A lone phenylalanine, set in a loop between a pair of aspartates and a leucine, is the most distinctive residue of this site on NAD(P)H-dependent oxidoreductase subunit E from an Erysipelotrichaceae bacterium. The starting design was a 78-residue minibinder. All structures and binding effects described here were predicted by a model, and none was measured in an experiment.

Target sequence: MNDEERSLLIKLITSYEDDFLGVDQTSLLACLKDIQATFGLIPEEALSLMSTQLKTSPAILRGLILRSPSLRTETKVHTITLCNGERCSNRGSEAFIRSVEKALGISVGSKTKDGRFELKTQRCLHRCEFGINVNIDASEHTQMTLEKLLSELKKI

Starting binder: SHMEEEARRFLRSKGASEREIEEFLRKLRPLERLAERVKRGEISWEEFKHAVRKVPFSYIEYLAFKQVLKRLVEMARQ

Predicted structure:
């Protein structure tokens, strides 16, 4: 997204910061529909900007989008990279991988049904001494548990 | 009023039925009267804001209200 598009998006979102009306689910939905009317879809960046400017969360916004069949988001696939090397195996990485597969309903090498996440493995993430390691895109995470991973995925 | 006519035109352009338009106007008219009471000093600006925020607008009604909001606020401030 270029600077002109970002500026337009920010102005659009700002018009919903109206102190008089306040912010509720109807105003959030209206903002999402305005964004889509302007850009053709709801850019991924719109969710983060709206969350910041309108003091809400990406989870709330995605919930509204899910309940609104006319709204379409930019499809971005986030890569979850799980360690499967020998050192990580000794720390329970195989069981962790199985638990992630079960929780997401997919196998390593596949994407979730909504197309938002894909699972990959890598033999060495260079952090094996720090527990179970996971990369979410470029973000490095150590001492990972299933609960913590699922919490991190809700943030995006 | 000009505000009501503006809202009516907007709602028609979006395909609202006359029943839907009248339903919105039934929500708008009390707010117009409250705006006049603010102007006369009978209620505070904060009481007015609170009352407006409590009105249950559907999506299309919210859009219609945004079209006339500036006029409603100006009415309260005259």
């Amino acid at each position: 997204m270029n600077d002109e598009e970002r500026s337009l998006l920010i102005k659009l979102i700002t018009s919903y910061e109206d102190d008089f009306l306040g912010v509720d689910q109807t105003s959030l939905l209206a903002c999402l529909k305005d964004i889509q009317a302007t850009f053709g879809l709801i850019p991924e960046e719109a969710l983060s900007l709206m969350s910041t400017q309108l003091k809400t969360s990406p989870a709330i916004l995605r919930g509204l989008i899910l309940r609104s069949p006319s709204l379409r988001t930019e499809t971005k696939v986030h890569t979850i990279t799980l360690c499967n090397g020998e050192r990580c195996s000794n720390r329970g990485s195989e069981a962790f991988i199985r638990s992630v597969e079960k929780a997401l309903g997919i196998s390593v090498g596949s994407k979730t049904k909504d197309g938002r996440f894909e699972l990959k493995t890598q033999r060495c993430l260079h952090r094996c001494e720090f527990g179970i390691n996971v990369n979410i895109d470029a973000s490095e995470h150590t001492q990972m548990t299933l609960e913590k991973l699922l919490s991190e995925l809700k943030k995006i | 009023s000009h505000m009501e006519e503006e809202a009516r035109r907007f709602l028609r352009s979006k395909g609202a039925s006359e029943r839907e338009i009248e339903e919105f106007l039934r929500k708008l008219r009390p707010l117009e009267r409250l705006a006049e009471r603010v102007k006369r000093g009978e209620i505070s600006w904060e009481e007015f804001k609170h009352a407006v925020r409590k009105v249950p607008f559907s999506y299309i009604e919210y859009l219609a209200f945004k079209q006339v909001l500036k006029r409603l606020v100006e009415m309260a401030r005259q």

Each step changed the running best, initially the starting design, which the model could not place reliably on the target.

## Step 1

K49E+Y62L+F65W reversed a charge in binder helix 3 and replaced two aromatics in helix 4. None of the old residues had a dependable contact. The variant came out behind in the prediction, and its placement stayed uncertain.

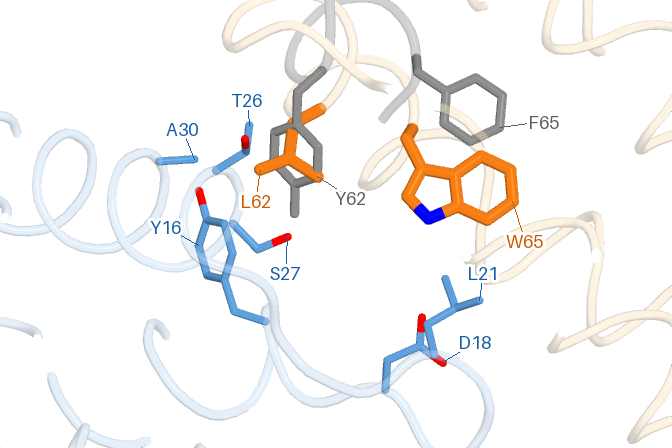
Y62L and F65W near target Y16, L21 and T26, with old side chains gray, new ones orange and target residues blue. Throughout, dashed lines are the polar contacts of just the one model drawn; the description keeps to bonds found in a majority of the models.

## Step 2

F48G+Y59R+L69N removed a ring from helix 3 and made helix 4 more polar, at positions with no known partners. It was predicted to diminish binding. No clear interface emerged; glycine may have loosened the helix.

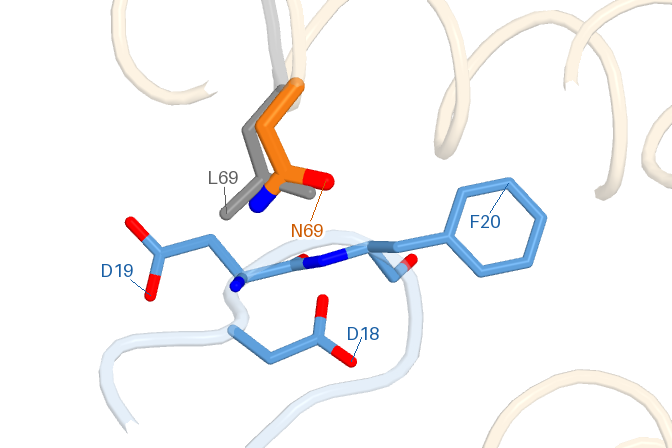
L69N beside target D18, D19 and F20, with the old binder laid onto the new pose.

## Step 3

K49R+R53E+L69Y kept one positive charge in helix 3, reversed another and added a ring to helix 4. The prediction put it behind the starting design, with no trustworthy contacts to explain why.

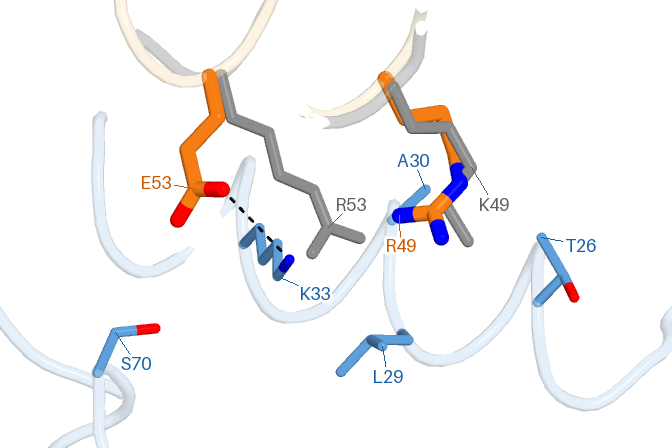
R53E and K49R near target T26, L29 and K33, with the old binder overlaid on the new pose.

## Step 4

Y59L+L63I placed branched aliphatic side chains one turn apart in helix 4. The pair was predicted to diminish binding. Neither design docked convincingly, so the cause remained open.

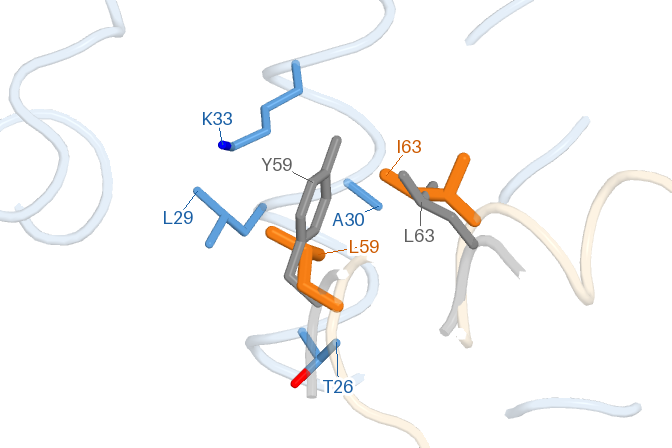
Y59L and L63I with target T26, L29, A30 and K33.

## Step 5

Y62N+F65N exchanged two helix 4 rings for small amides. This variant came out behind in the prediction and found no settled position. Lost nonpolar surface and asparagine's low helix propensity were both possible causes.

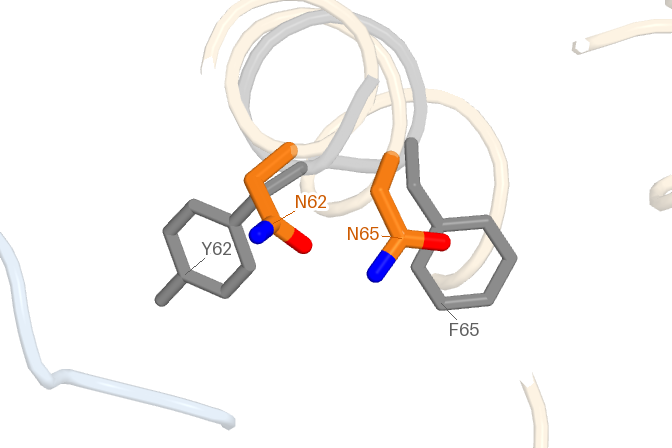
Y62N and F65N, with the old binder laid onto the new pose and no target residue close enough to draw.

## Step 6

F48V+R53Y+L69Y shrank a helix 3 side chain and put a tyrosine in each of helices 3 and 4. Predicted binding diminished, and the still unresolved interface offered no explanation.

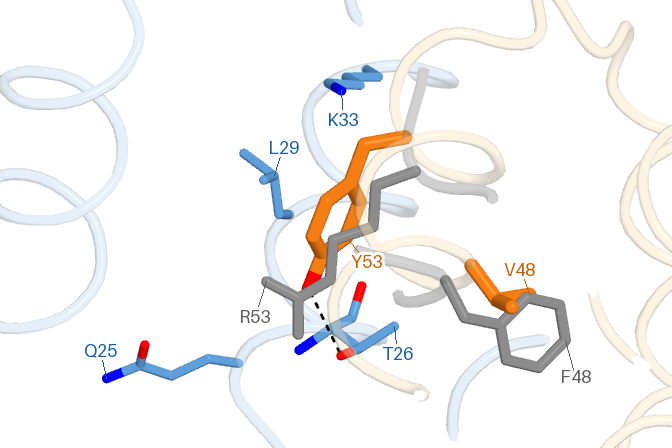
R53Y and F48V near target Q25, T26, L29 and K33, with the old binder superposed on the new pose.

## Step 7

F48K+K49Y+V52L moved a charge and a ring within helix 3 and enlarged a nearby valine. It finished behind the running best in the prediction. Contacts remained uncertain, though lysine may have been a poor substitute for nonpolar F48.

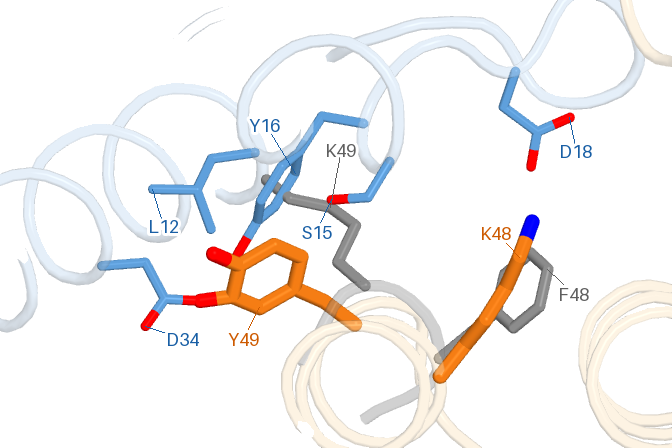
K49Y and F48K near target S15, Y16 and D18, with the old binder laid onto the new pose.

## Step 8

F48I+Y62I+L69S replaced a ring on each of helices 3 and 4 with isoleucine and shortened a leucine to serine. The changes were predicted to diminish binding. Without a reliable complex, the loss could not be traced.

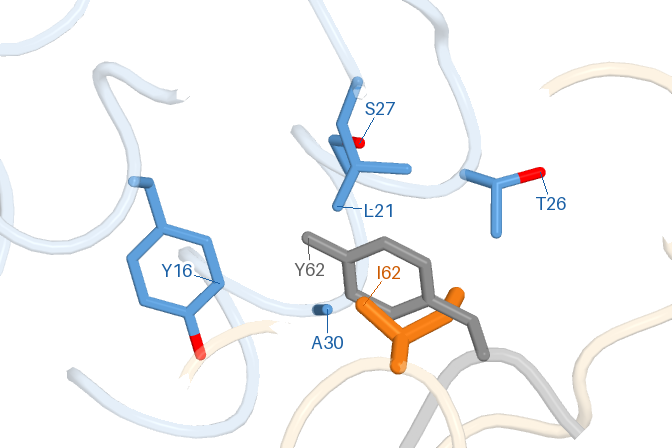
Y62I among target Y16, L21, T26, S27 and A30.

## Step 9

Y59E+Y62H turned two helix 4 tyrosines, neither with an established partner, into an acid and a smaller polar ring. The design came out behind in the prediction, again without interpretable contacts.

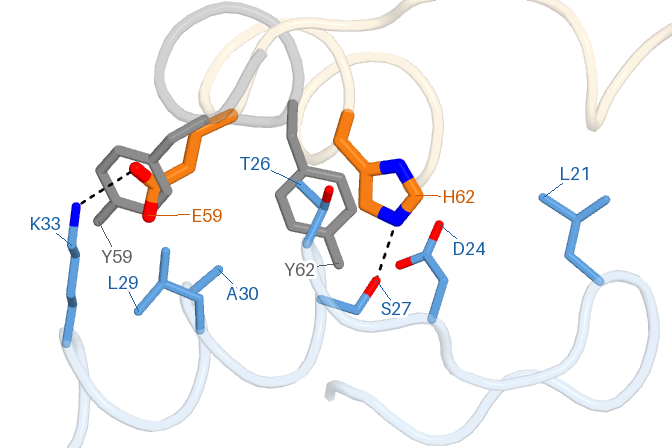
Y62H and Y59E near target L21, T26, A30 and K33.

## Step 10

W45F+V73I trimmed an aromatic in helix 3 and added one carbon to a side chain in helix 4. Neither old residue had a defined contact. The pair was predicted to boost binding and became the running best.

The binder now took a definite position, with F45 and I73 both against target F20. The smaller ring and longer aliphatic group may have shaped a better pocket for that phenylalanine, although neither change was tested alone.

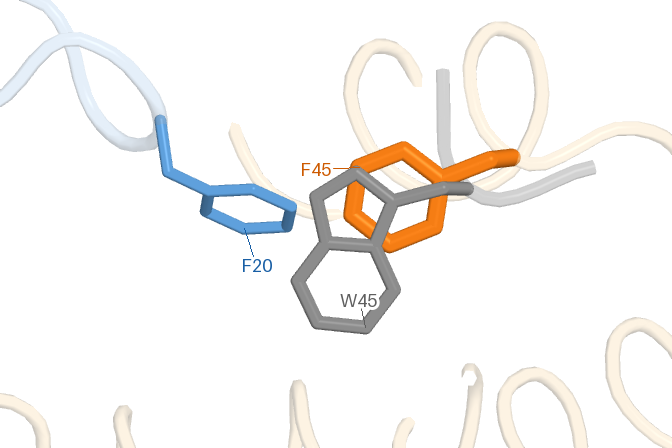
W45F beside target F20.

## Step 11

Y59W+L63Q enlarged a ring and introduced an amide in helix 4. Y59 had rested on target A30 and K33, while L63 had only grazed Y16 and A30. The variant came out far behind in the prediction and lost its defined placement. The earlier contacts did not explain so large a drop.

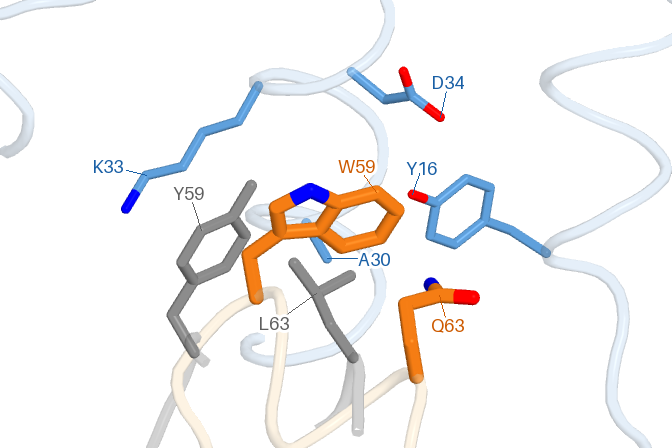
Y59W and L63Q with target Y16, A30, K33 and D34.

## Step 12

K49R+L63S altered the helix 3 lysine lying against target F20 and the helix 4 leucine skimming Y16 and A30. It was predicted to diminish binding. The interface became uncertain; serine may have been too short to reach the target, but the two effects could not be separated.

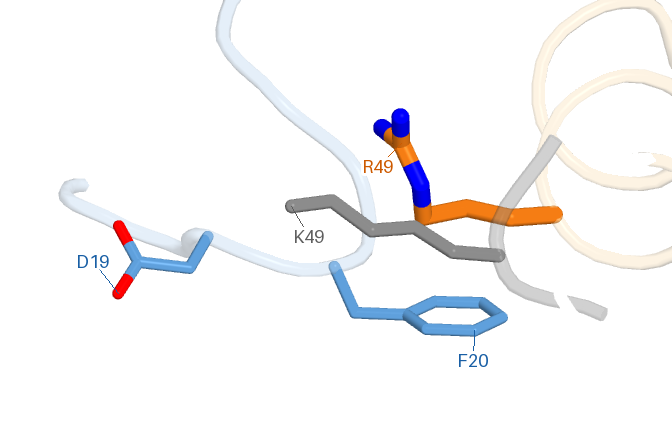
K49R near target D19 and F20.

## Step 13

K49R+F65W enlarged two residues facing the target loop, where K49 had met F20 and F65, on helix 4, had met L21. Predicted binding diminished sharply, and no reliable arrangement remained. Tryptophan, also part of the loss in step 1, may have been too bulky at position 65.

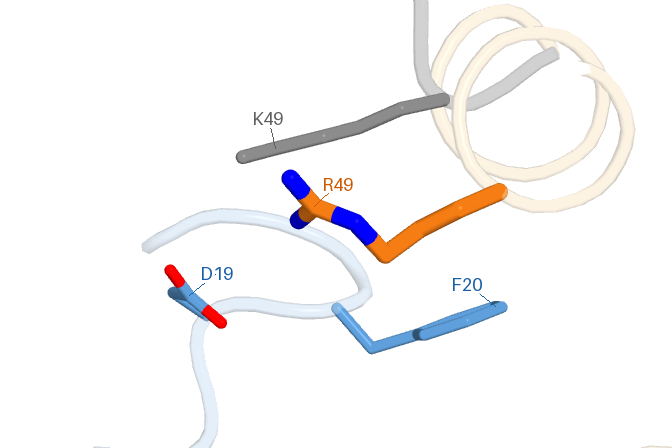
K49R alongside target D19 and F20.

## Step 14

S58H+Y59W changed a binder loop serine that brushed target T26 and the adjoining helix 4 tyrosine on A30 and K33. The design came out ahead in the prediction and was carried forward.

H58 still made only glancing contact with T26, whereas W59 covered target L29 as well as A30 and K33. Binder Y62 gained contact with target L21, and binder L63 settled against Y16 and A30. The broader indole plausibly seated helix 4 more closely on the target helix, though a contribution from histidine could not be excluded.

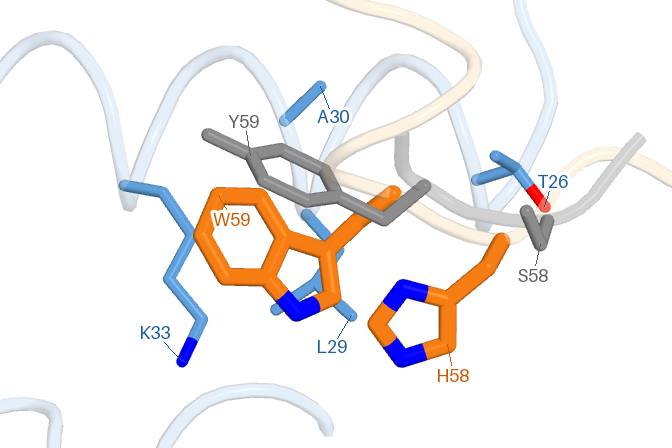
Y59W and S58H with target T26, L29, A30 and K33.

## Step 15

L63I+F65A reshaped the helix 4 leucine on target Y16 and A30 and removed the ring on target L21. The prediction placed it far behind the running best, with no dependable docking. Alanine probably left a gap beside L21, and isoleucine's branching near the backbone may also have fitted poorly.

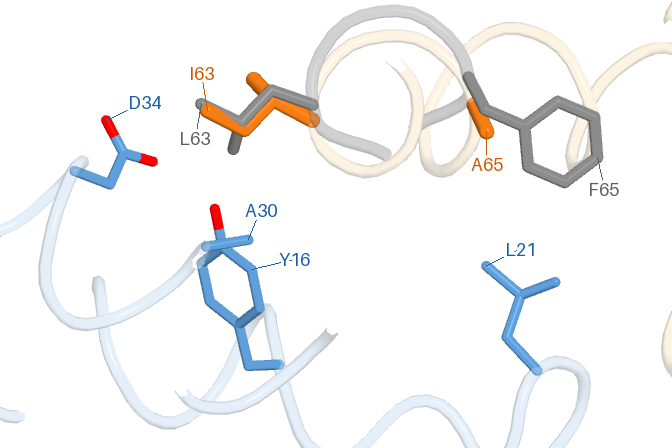
L63I and F65A near target Y16, L21, A30 and D34.

## Step 16

K49R+L63Q+L69S changed three packing residues: K49 on target F20, L63 on Y16 and A30, and L69 on F20 and L21. Together they were predicted to boost binding greatly, giving a new running best.

R49 stayed against F20, and S69 made no lasting target contact. Q63 formed hydrogen bonds to target Y16 and the backbone of A30, which may have fixed helix 4 more precisely than leucine packing had. No change could take sole credit, and each had appeared in a losing variant. W59 and Q63 had even fared badly together in step 11, so their value apparently depended on the residues at 49, 58 or 69.

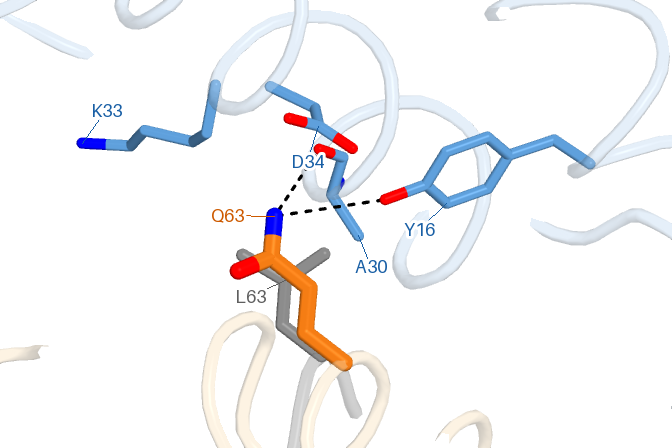
L63Q among target Y16, A30, K33 and D34.

## Step 17

F45A+Y62R+I73V shortened two side chains touching target F20 and put a charge in place of Y62, which had spanned target Y16, L21, T26, S27 and A30. This variant came out far behind in the prediction and could no longer be placed with confidence. It likely opened the F20 pocket while losing a ring that bridged the target's loop and helices.

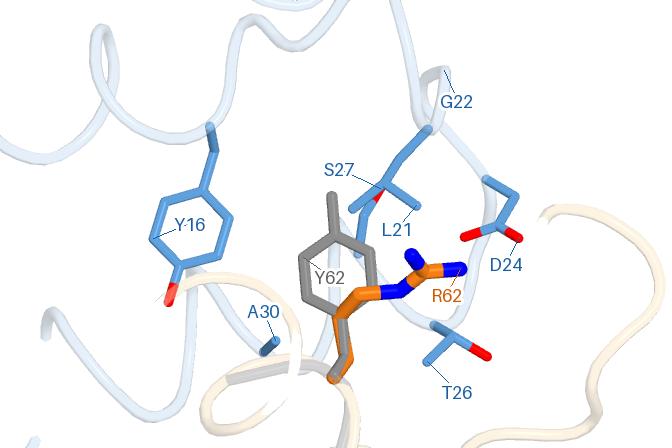
Y62R near target Y16, L21, T26, S27 and A30, with the variant laid onto the earlier design's pose.

## Step 18

R53P+K66P put proline into helices 3 and 4. R53 had hydrogen-bonded to the backbone of target D19, F20 and L21 and leaned on L21; K66 had bonded to the backbone of target S15 and lain against Y16. The pair was predicted to diminish binding severely, leaving no defined interface. Proline cannot donate those hydrogen bonds, and it probably distorted both helices too.

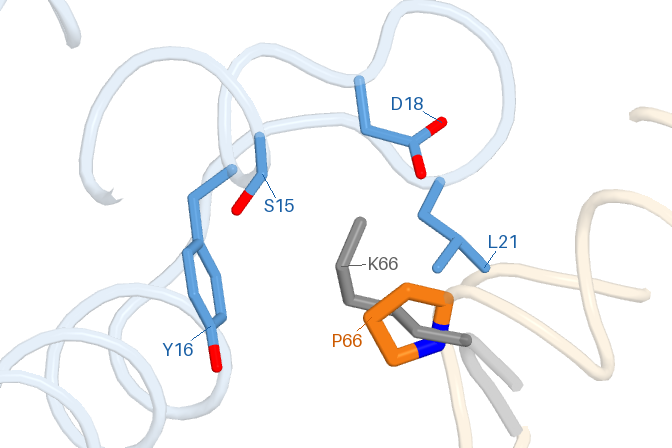
K66P near target S15, Y16, D18 and L21, with the variant overlaid on the earlier design's pose.

## Final design

The overall best was the step 16 design, carrying W45F+K49R+S58H+Y59W+L63Q+L69S+V73I. It came out far ahead of the start in the prediction, with a confidently modelled interface.

Final binder: SHMEEEARRFLRSKGASEREIEEFLRKLRPLERLAERVKRGEISFEEFRHAVRKVPFHWIEYQAFKQVSKRLIEMARQ

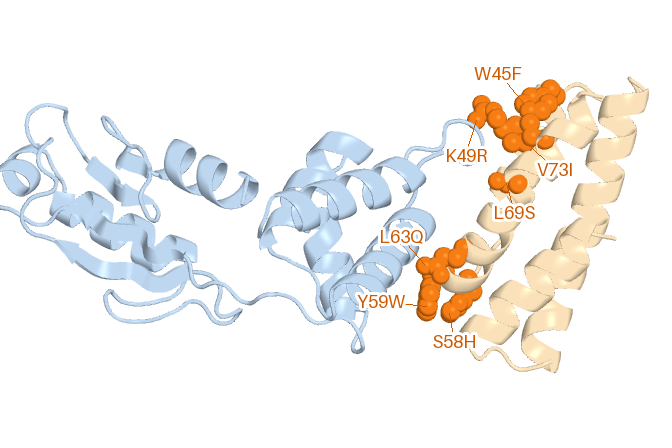
The whole final complex, with the target pale blue, the binder pale orange and side chains that differ from the start as orange spheres.

## What the target wants

The predictions favored a largely nonpolar pocket around target F20, built from binder F45, F48, V52, F65 and I73 together with the long side chain of R49. Beside it they favored aromatics: binder F65 on target L21, Y62 between the target's loop and helices, and W59 across L29, A30 and K33.

The favored polar contacts came from long side chains and went mostly to the target backbone. Binder R53 held the loop from D19 to L21, K66 reached S15, and Q63 linked A30 with the side chain of Y16. Position 69 needed no steady contact in this setting.

The predictions disfavored combinations that shrank the F20 pocket residues at 45 and 73 to alanine and valine, replaced F48, R53, Y62 or F65, put serine or isoleucine at 63, or introduced proline into the contacting helices. All of these preferences came from grouped changes, and the same substitution could accompany either a predicted gain or a loss depending on the residues around it.